Minibinder design against an RNA-binding protein from the Stenosarchaea group

Target, possibly one domain of the full protein: MRVKKRRFLRERQRRHVLAELKRYLPEGVCFDEARLELVELERSPLGLVLVDGEPLVLMVDERAVPSLRCALEFGIRRGEVVVDAGAVRHVVNGADIMAPGVVRADEDIVRGDVVYVKEEVHGKFLCVGEALVDGPSLRGERGRVVKNIHHVGDELWKLEL

Starting binder: MIAFPFPSERDAERMADIVRRYDAVRAQLVRAARNGGRVSRAERRRLRRLLDEFVELFLSYQQ

Predicted complex (target, then binder):
């Protein structure tokens, strides 16, 4: 995976990114005084925004959300999906999340939301995904419920900047 | 199929130790930030190293 280009965000784009991040970041965590740099990637629809050089923002389409590293460092206040220990192997191999593997999920999740997949043993986020159903439907006997967008150990995780 | 989610008890204990160390450093940084302090580059690098150790051990389950 390679960087296509990097540029600092202009004021309007900067305000947009910061406003979108507020939906996810815990109280007291903000990047208002940081320098924001957009990193566009070759052959990937994903992007990164560097916060004072740190890859703490993931761009999914035009949405700015906490990166997987940001979720692990600062936490998130919405979009949590917890999977059982048996699902971990599949998640870190890039598999989508199936309903039987979900132990708990935030009920206010809406289909299409960016979500954060957390393993139940140590409470660490392993994956950024897209909800394929609403929060109350994430648990069940069958069905694919979260699309795996990005996981620990993938090419984006390993990218050096 | 019956399989352990972790390769061995020793690896599970190593994982738990890495997580404890990561959480301790993270808690110190959060406390400093809440008190108006700045998070140092050195502490952030330490967090990143611990997280990378955690991930490497997780990935080793795929042998």
């Amino acid at each position: 995976m390679r960087v296509k280009k990097r540029r600092f965000l202009r004021e309007r784009q900067r305000r947009h990114v910061l406003a979108e991040l507020k939906r996810y970041l815990p109280e007291g965590v903000c990047f208002d005084e940081a320098r924001l740099e957009l990193v566009e990637l070759e052959r990937s629809p994903l992007g990164l925004v560097l916060v004072d050089g740190e890859p703490l923002v993931l761009m999914v389409d035009e949405r700015a959300v906490p990166s997987l590293r940001c979720a692990l460092e600062f936490g998130i206040r919405r979009g949590e999906v917890v999977v059982d220990a048996g699902a971990v192997r599949h998640v870190v191999n890039g598999a989508d999340i199936m309903a039987p593997g979900v132990v708990r999920a935030d009920e206010d999740i809406v289909r299409g939301d960016v979500v954060y997949v957390k393993e139940e043993v140590h409470g660490k986020f392993l994956c950024v995904g897209e909800a394929l159903v609403d929060g109350p439907s994430l648990r069940g006997e069958r069905g694919r419920v979260v699309k795996n967008i990005h996981h620990v150990g993938d090419e984006l995780w390993k990218l050096e900047l | 199929m019956i399989a352990f989610p972790f390769p061995s008890e020793r690896d599970a204990e190593r994982m738990a130790d890495i997580v404890r160390r990561y959480d301790a450093v993270r808690a110190q940084l959060v406390r400093a930030a809440r008190n108006g302090g700045r998070v140092s580059r050195a502490e952030r690098r330490r967090l990143r190293r611990l997280l990378d150790e955690f991930v490497e051990l997780f990935l080793s389950y795929q042998q």

All structures and changes in binding described here are computed predictions, not laboratory measurements.

The first design carries F54R, and its predicted binding is much weaker than that of the reference, the best design so far (here the starting binder). Phe54, on the binder's second helix, lies against target His122 and Lys124. With arginine there, no reliable complex is modelled. Losing the ring and placing a positive charge beside a lysine probably both hurt.

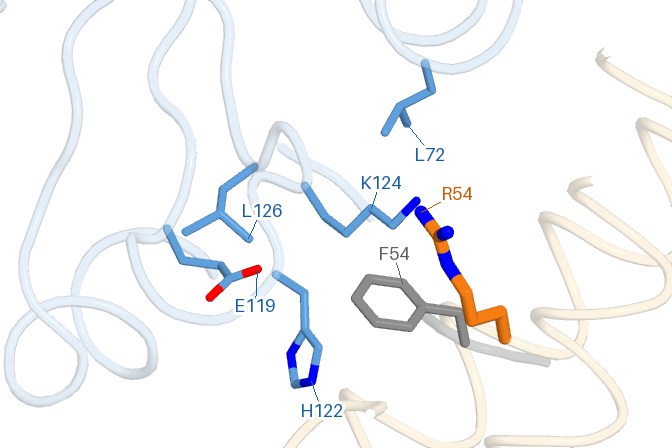
F54R near target Glu119, His122 and Lys124, with the old side chain in gray, the new one in orange and target residues in blue. Throughout, dashed lines are the polar contacts of just the one model drawn; the discussion ignores those that don't recur across predictions.

The binder is changed by F6Q + V19T + V55A, and the predicted result is impaired binding. In the reference, Val19 on the first helix touches target His122, Val55 on the second meets target Val152 and Trp157, and Phe6, in a loop, has no lasting contact. The variant's placement is uncertain. Each replacement reduces hydrophobic surface, but their effects cannot be separated.

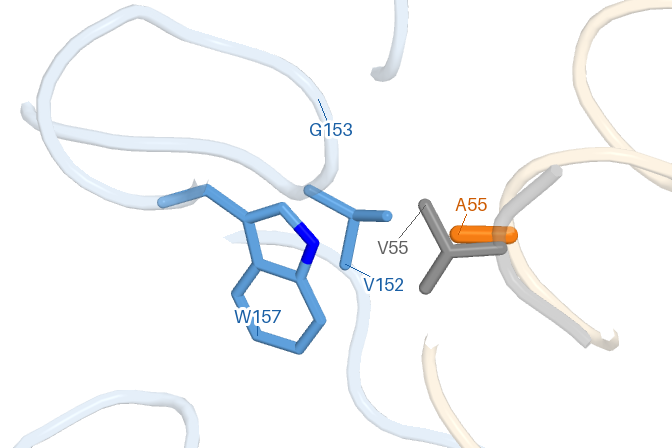
V55A near target Val152 and Trp157.

M15I + Y22K likely makes the binder a much looser partner than the reference. Both positions are on the first helix, where Met15 rests on target His122 and Tyr22 hydrogen-bonds to the backbone of target Leu72. The variant finds no dependable position. Lysine at 22 might be repelled by nearby target Lys124, though the branched isoleucine could also contribute.

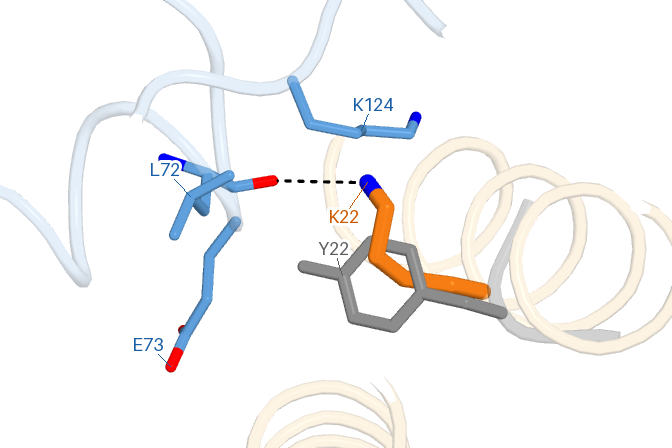
Y22K near target Leu72, Glu73 and Lys124.

The prediction for L51R + F58G is a large loss of binding. Along the binder's second helix, Leu51 covers target Leu72 and Trp157, and Phe58 covers target Val88 and Leu126. The variant has no well-defined bound position. Arginine brings charge to a hydrophobic patch, while glycine removes a whole ring and tends to destabilize helices, so either could be responsible.

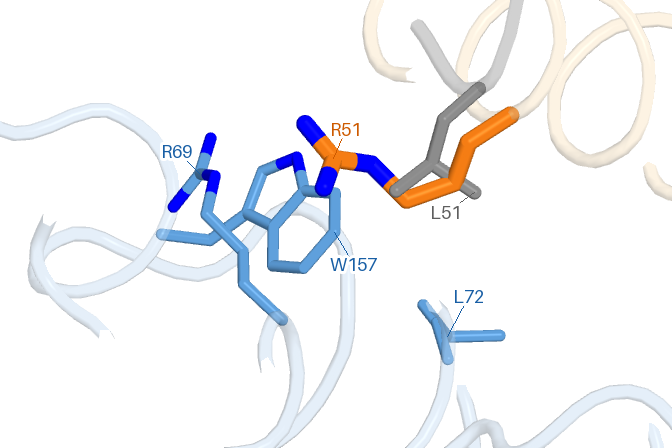
L51R near target Arg69, Leu72 and Trp157.

Predicted binding strength for D23I + L47D is far lower than for the reference. Binder Asp23 normally forms a salt bridge with target Lys124, and binder Leu47 leans on target Glu73. No trustworthy complex emerges. Isoleucine cannot keep the salt bridge and the new aspartate would face another acid, which suggests a poor charge match.

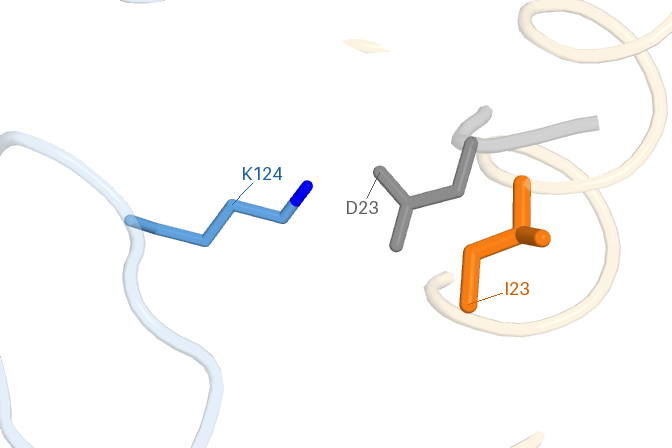
D23I near target Lys124.

For the R26H variant, modelled binding is weaker than that of the reference. Arg26, on the binder's first helix, lies against target Glu73 and hydrogen-bonds to its backbone. Histidine does both as well, so the contacts do not explain the decline.

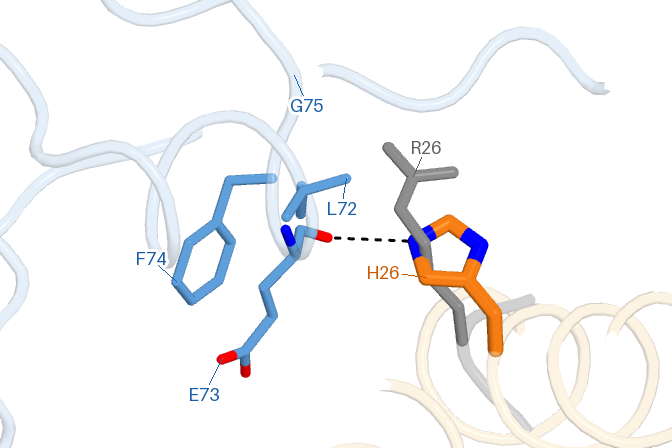
R26H near target Leu72, Glu73 and Phe74.

With the replacement V19P, binding is expected to suffer. Binder Val19 contacts target His122, whereas the proline variant cannot be placed with confidence. Proline lacks the backbone amide hydrogen that a helix uses, so it may disturb the first helix in this sequence.

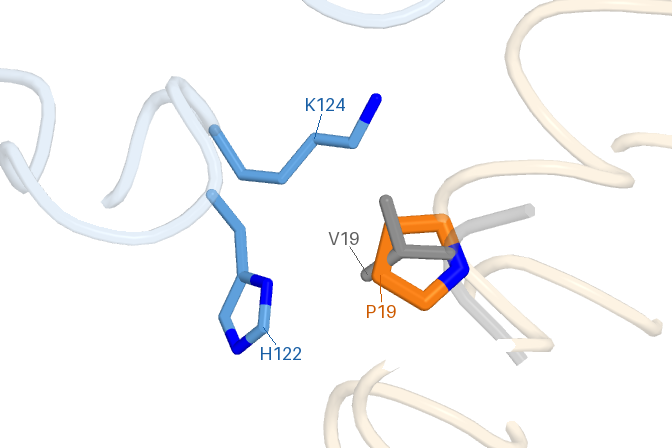
V19P near target His122 and Lys124.

D23S + R26N likely loosens binding relative to the reference. The binder's salt bridge from Asp23 to target Lys124 cannot form with serine, and asparagine may be too short to reach the backbone of target Glu73 as Arg26 does. The variant's position is unresolved, and neither replacement can be singled out.

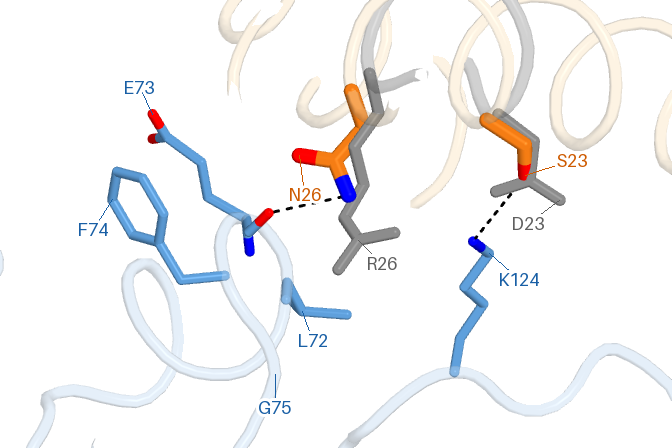
D23S + R26N near target Glu73 and Lys124.

The prediction for V19P + Y22W + L51F is essentially no change in binding. Binder Pro19 still touches target His122. Trp22 exchanges the tyrosine's backbone hydrogen bond for packing against target Leu72 and Lys124, and Phe51 keeps Leu72 and Trp157 while adding Lys124 and Val152. Elsewhere, some contacts form and others lapse, including the salt bridge from binder Asp52 to target Arg69. Since V19P alone is unfavorable, the larger rings seem to compensate for it. The starting binder remains the reference.

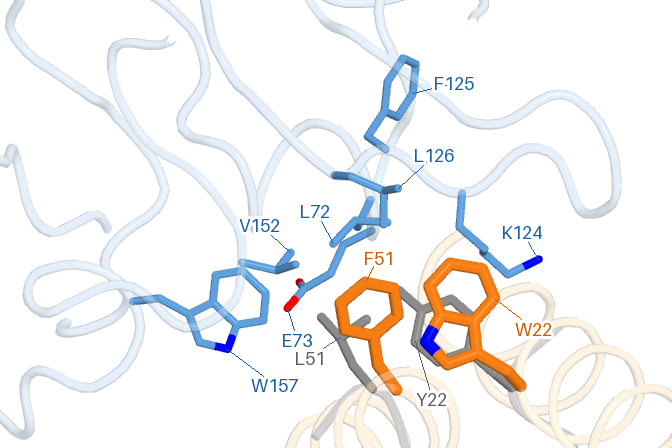
Y22W + L51F near target Leu72, Lys124, Val152 and Trp157.

Predicted binding strength for F58Y is higher than for the reference. Binder Phe58 sits against target Val88 and Leu126, while Tyr58 meets Ala85 and Val88, and the whole binder shifts. Binder Leu29 and Arg44 gain packing with target Glu73, and binder Arg41 takes over from Arg48 in pairing with target Glu54. The binder's Asp52 salt bridge and its Val55 contact with target Val152 are lost. The hydroxyl makes no evident hydrogen bond, so the benefit may come from the new seating. This design becomes the reference.

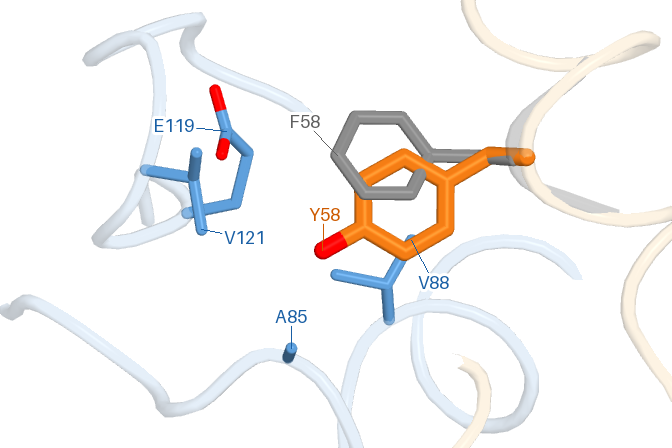
F58Y near target Ala85 and Val88, with the old binder superposed on the new pose.

For R26Y + R44L, modelled binding is much weaker than that of the reference. Binder Arg26 now hydrogen-bonds to the backbone of target Leu72 and Glu73, while Arg44, on the second helix, lies against target Glu54 and Glu73 and forms a salt bridge with the latter. The variant has no reliable placement. Removing both arginines plausibly leaves this acidic patch without suitable partners.

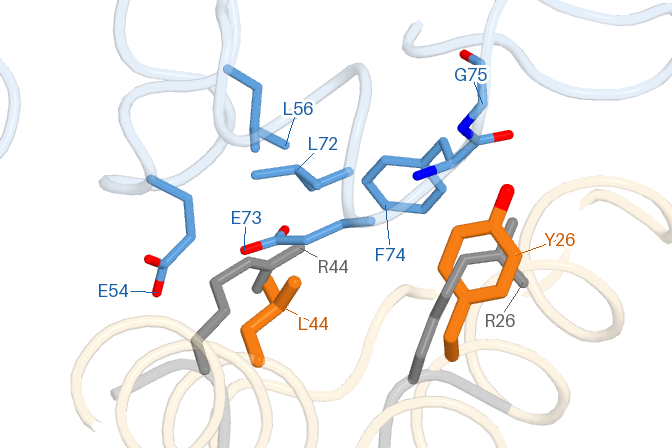
R26Y + R44L near target Glu54, Leu72 and Glu73.

The binder is changed by F4L + L47N, and the predicted result is severely impaired binding. Loop position 4 moves from target Gly86 to Val121. Asn47 only grazes target Glu73, which Leu47 lay against, and binder Arg44 also stops packing there, although binder Val55 regains target Val152. Poorer coverage of Glu73 is a possible cause, but the loop replacement cannot be excluded.

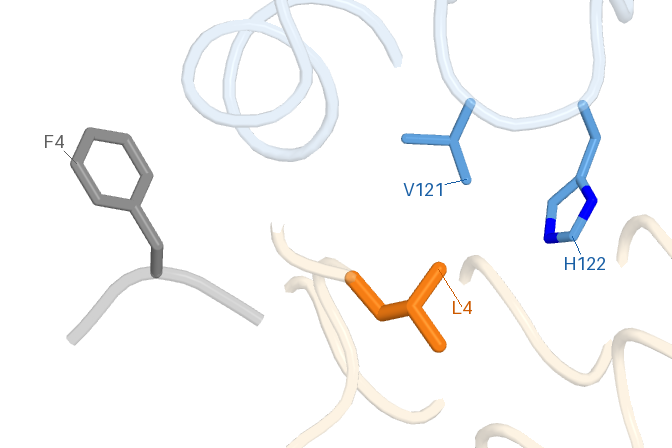
F4L near target Val121 and His122, with the old binder superposed on the new pose.

V19I + F54W likely leaves binding neither tighter nor looser than for the reference. Binder Ile19 adds target Lys124 to its His122 contact, and Trp54 keeps the phenylalanine's contacts with target Glu119, His122 and Lys124 while also reaching Leu126. However, binder Tyr22 loses its hydrogen bond to the backbone of target Leu72, which may offset the extra packing. Neither replacement is kept.

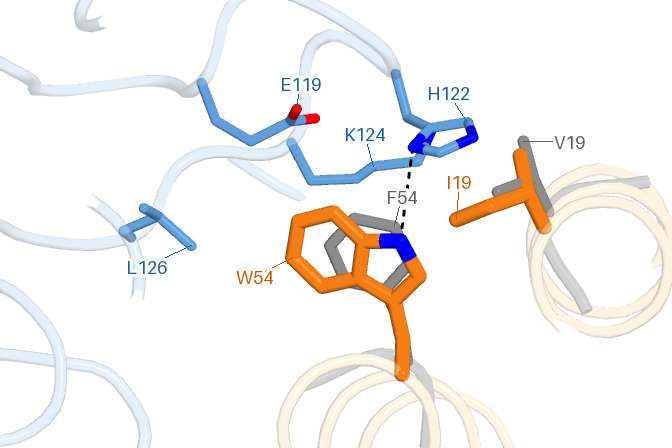
V19I + F54W near target Glu119, His122, Lys124 and Leu126.

The prediction for M15L is no appreciable change in binding. Leucine touches target His122 just as methionine does, and binder Leu29 picks up target Phe74. A similarly sized hydrophobic side chain appears to serve equally well, and the reference keeps Met15.

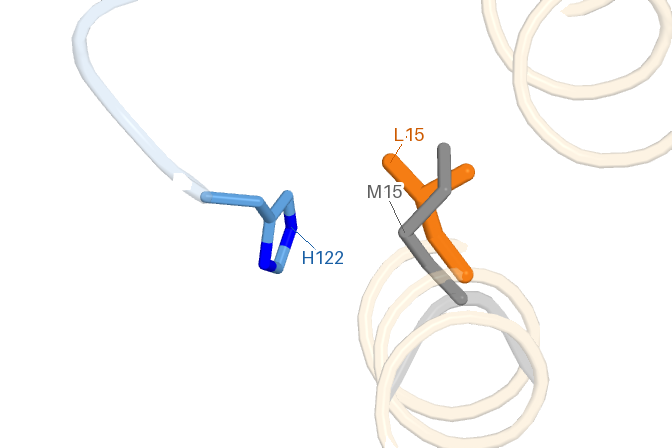
M15L near target His122.

Predicted binding strength for F4S + F54Y is higher than for the reference. Binder Tyr54 preserves the ring's packing against target Glu119, His122 and Lys124 and adds hydrogen bonds to Glu119 and His122. Ser4 gives up the contact with target Gly86, but binder Pro5 now meets target Ala85, and binder Phe6 meets Val121 and His122, while Met15 leaves His122. Both the hydrogen bonds and the rearranged loop could help. The pair is carried into a new reference.

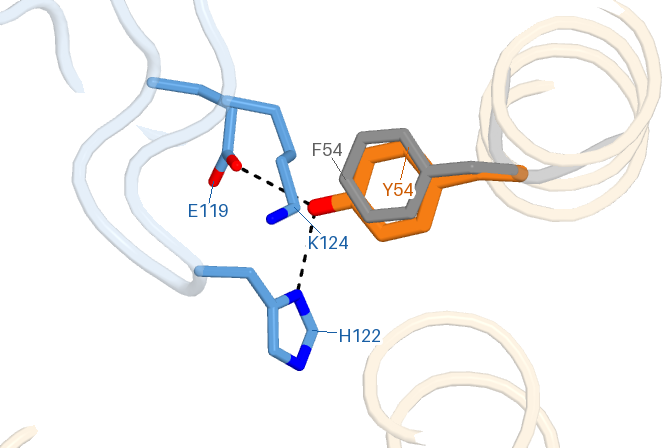
F54Y near target Glu119, His122 and Lys124.

For R44N + Y54K, modelled binding is much weaker than that of the reference. Asparagine cannot reproduce the salt bridge from binder Arg44 to target Glu73. Lysine removes the Tyr54 ring and its hydroxyl and puts a positive charge near target Lys124, echoing F54R. No dependable complex is found, and either replacement may be to blame.

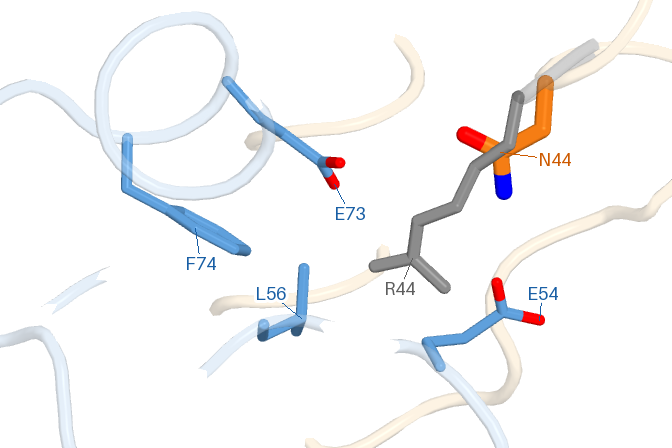
R44N near target Glu54 and Glu73, with the variant superposed on the earlier design's pose.

With the replacement A16G, no net effect on binding is expected. Position 16, on the binder's first helix, hardly reaches target His122 as either alanine or glycine, so there is probably little to lose. The reference keeps Ala16.

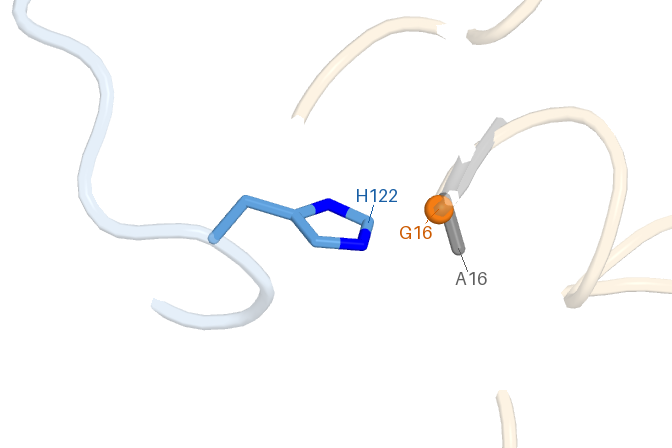
A16G near target His122.

Y22M + R26Q + L29I likely makes the binder a tighter partner than the reference. On the first helix, Met22 rests on target Lys124 as the tyrosine did, and Gln26 retains the arginine's hydrogen bonds to the backbone of target Leu72 and Glu73. Ile29 extends its position's contact from target Glu73 to Phe74. Binder Val19, Leu47 and Leu59 also gain target Lys124, Leu72 and Val88, respectively. A closer overall fit may explain the gain, though no single replacement can be credited. All three are kept.

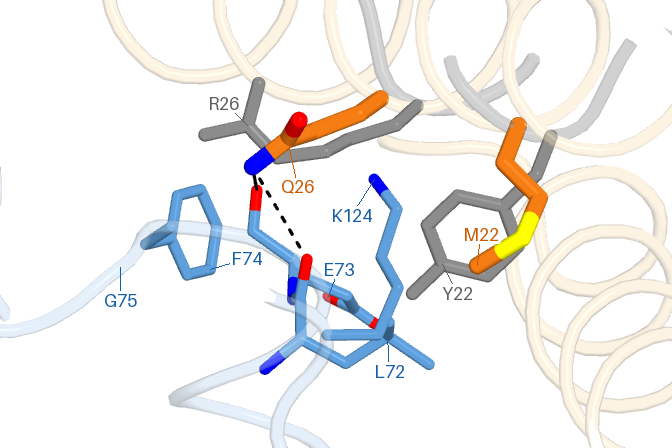
Y22M + R26Q near target Leu72, Glu73 and Lys124.

This design, F4S + Y22M + R26Q + L29I + F54Y + F58Y relative to the starting binder, is the best overall. Its interface is confidently modelled, and its predicted binding is far better than at the start.

Final binder: MIASPFPSERDAERMADIVRRMDAVQAQIVRAARNGGRVSRAERRRLRRLLDEYVELYLSYQQ

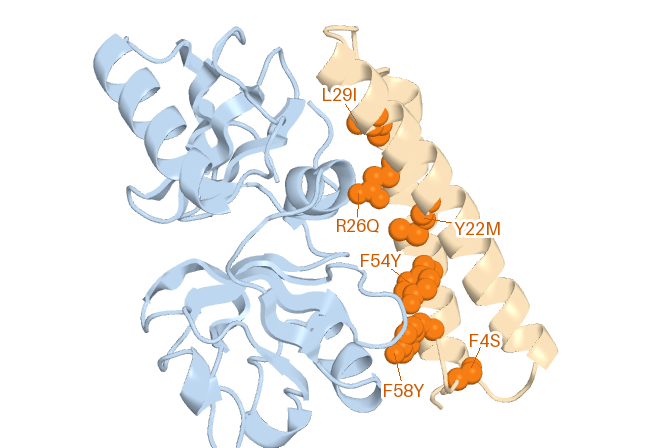
The final complex, with the target in pale blue, the binder in pale orange and side chains that differ from the start as orange spheres.

Against this target, the predictions favor a hydrophobic and aromatic face on the binder's second helix. Position 51 suits leucine, and apparently phenylalanine, against target Leu72, Val152 and Trp157, and Leu47 covers target Leu72 and Glu73. Position 54 favors an aromatic ring, with tyrosine able to hydrogen-bond to target Glu119 and His122. Tyrosine at 58, beside target Ala85 and Val88, is the only improvement isolated to one replacement. Binder Val55 and Leu59 extend this face to target Val92.

Around that face, the predictions favor complementary polar groups: binder Asp23 opposite target Lys124, and binder Arg41 and Arg44 at the acidic patch of target Glu54 and Glu73. Position 26 accommodates arginine or glutamine, both flexible hydrogen-bond donors to the target backbone. Uncharged, largely hydrophobic side chains suit binder positions 19, 22 and 29, next to target His122, Lys124 and Phe74.

The clearest things to avoid are arginine at 54, histidine at 26 and uncompensated proline at 19. Designs with lysine at 22 or 54, arginine at 51, glycine at 58, alanine at 55, a short polar residue at 47, or no charge at 23 or 44 are also predicted to bind less well, although that evidence comes only from combined replacements.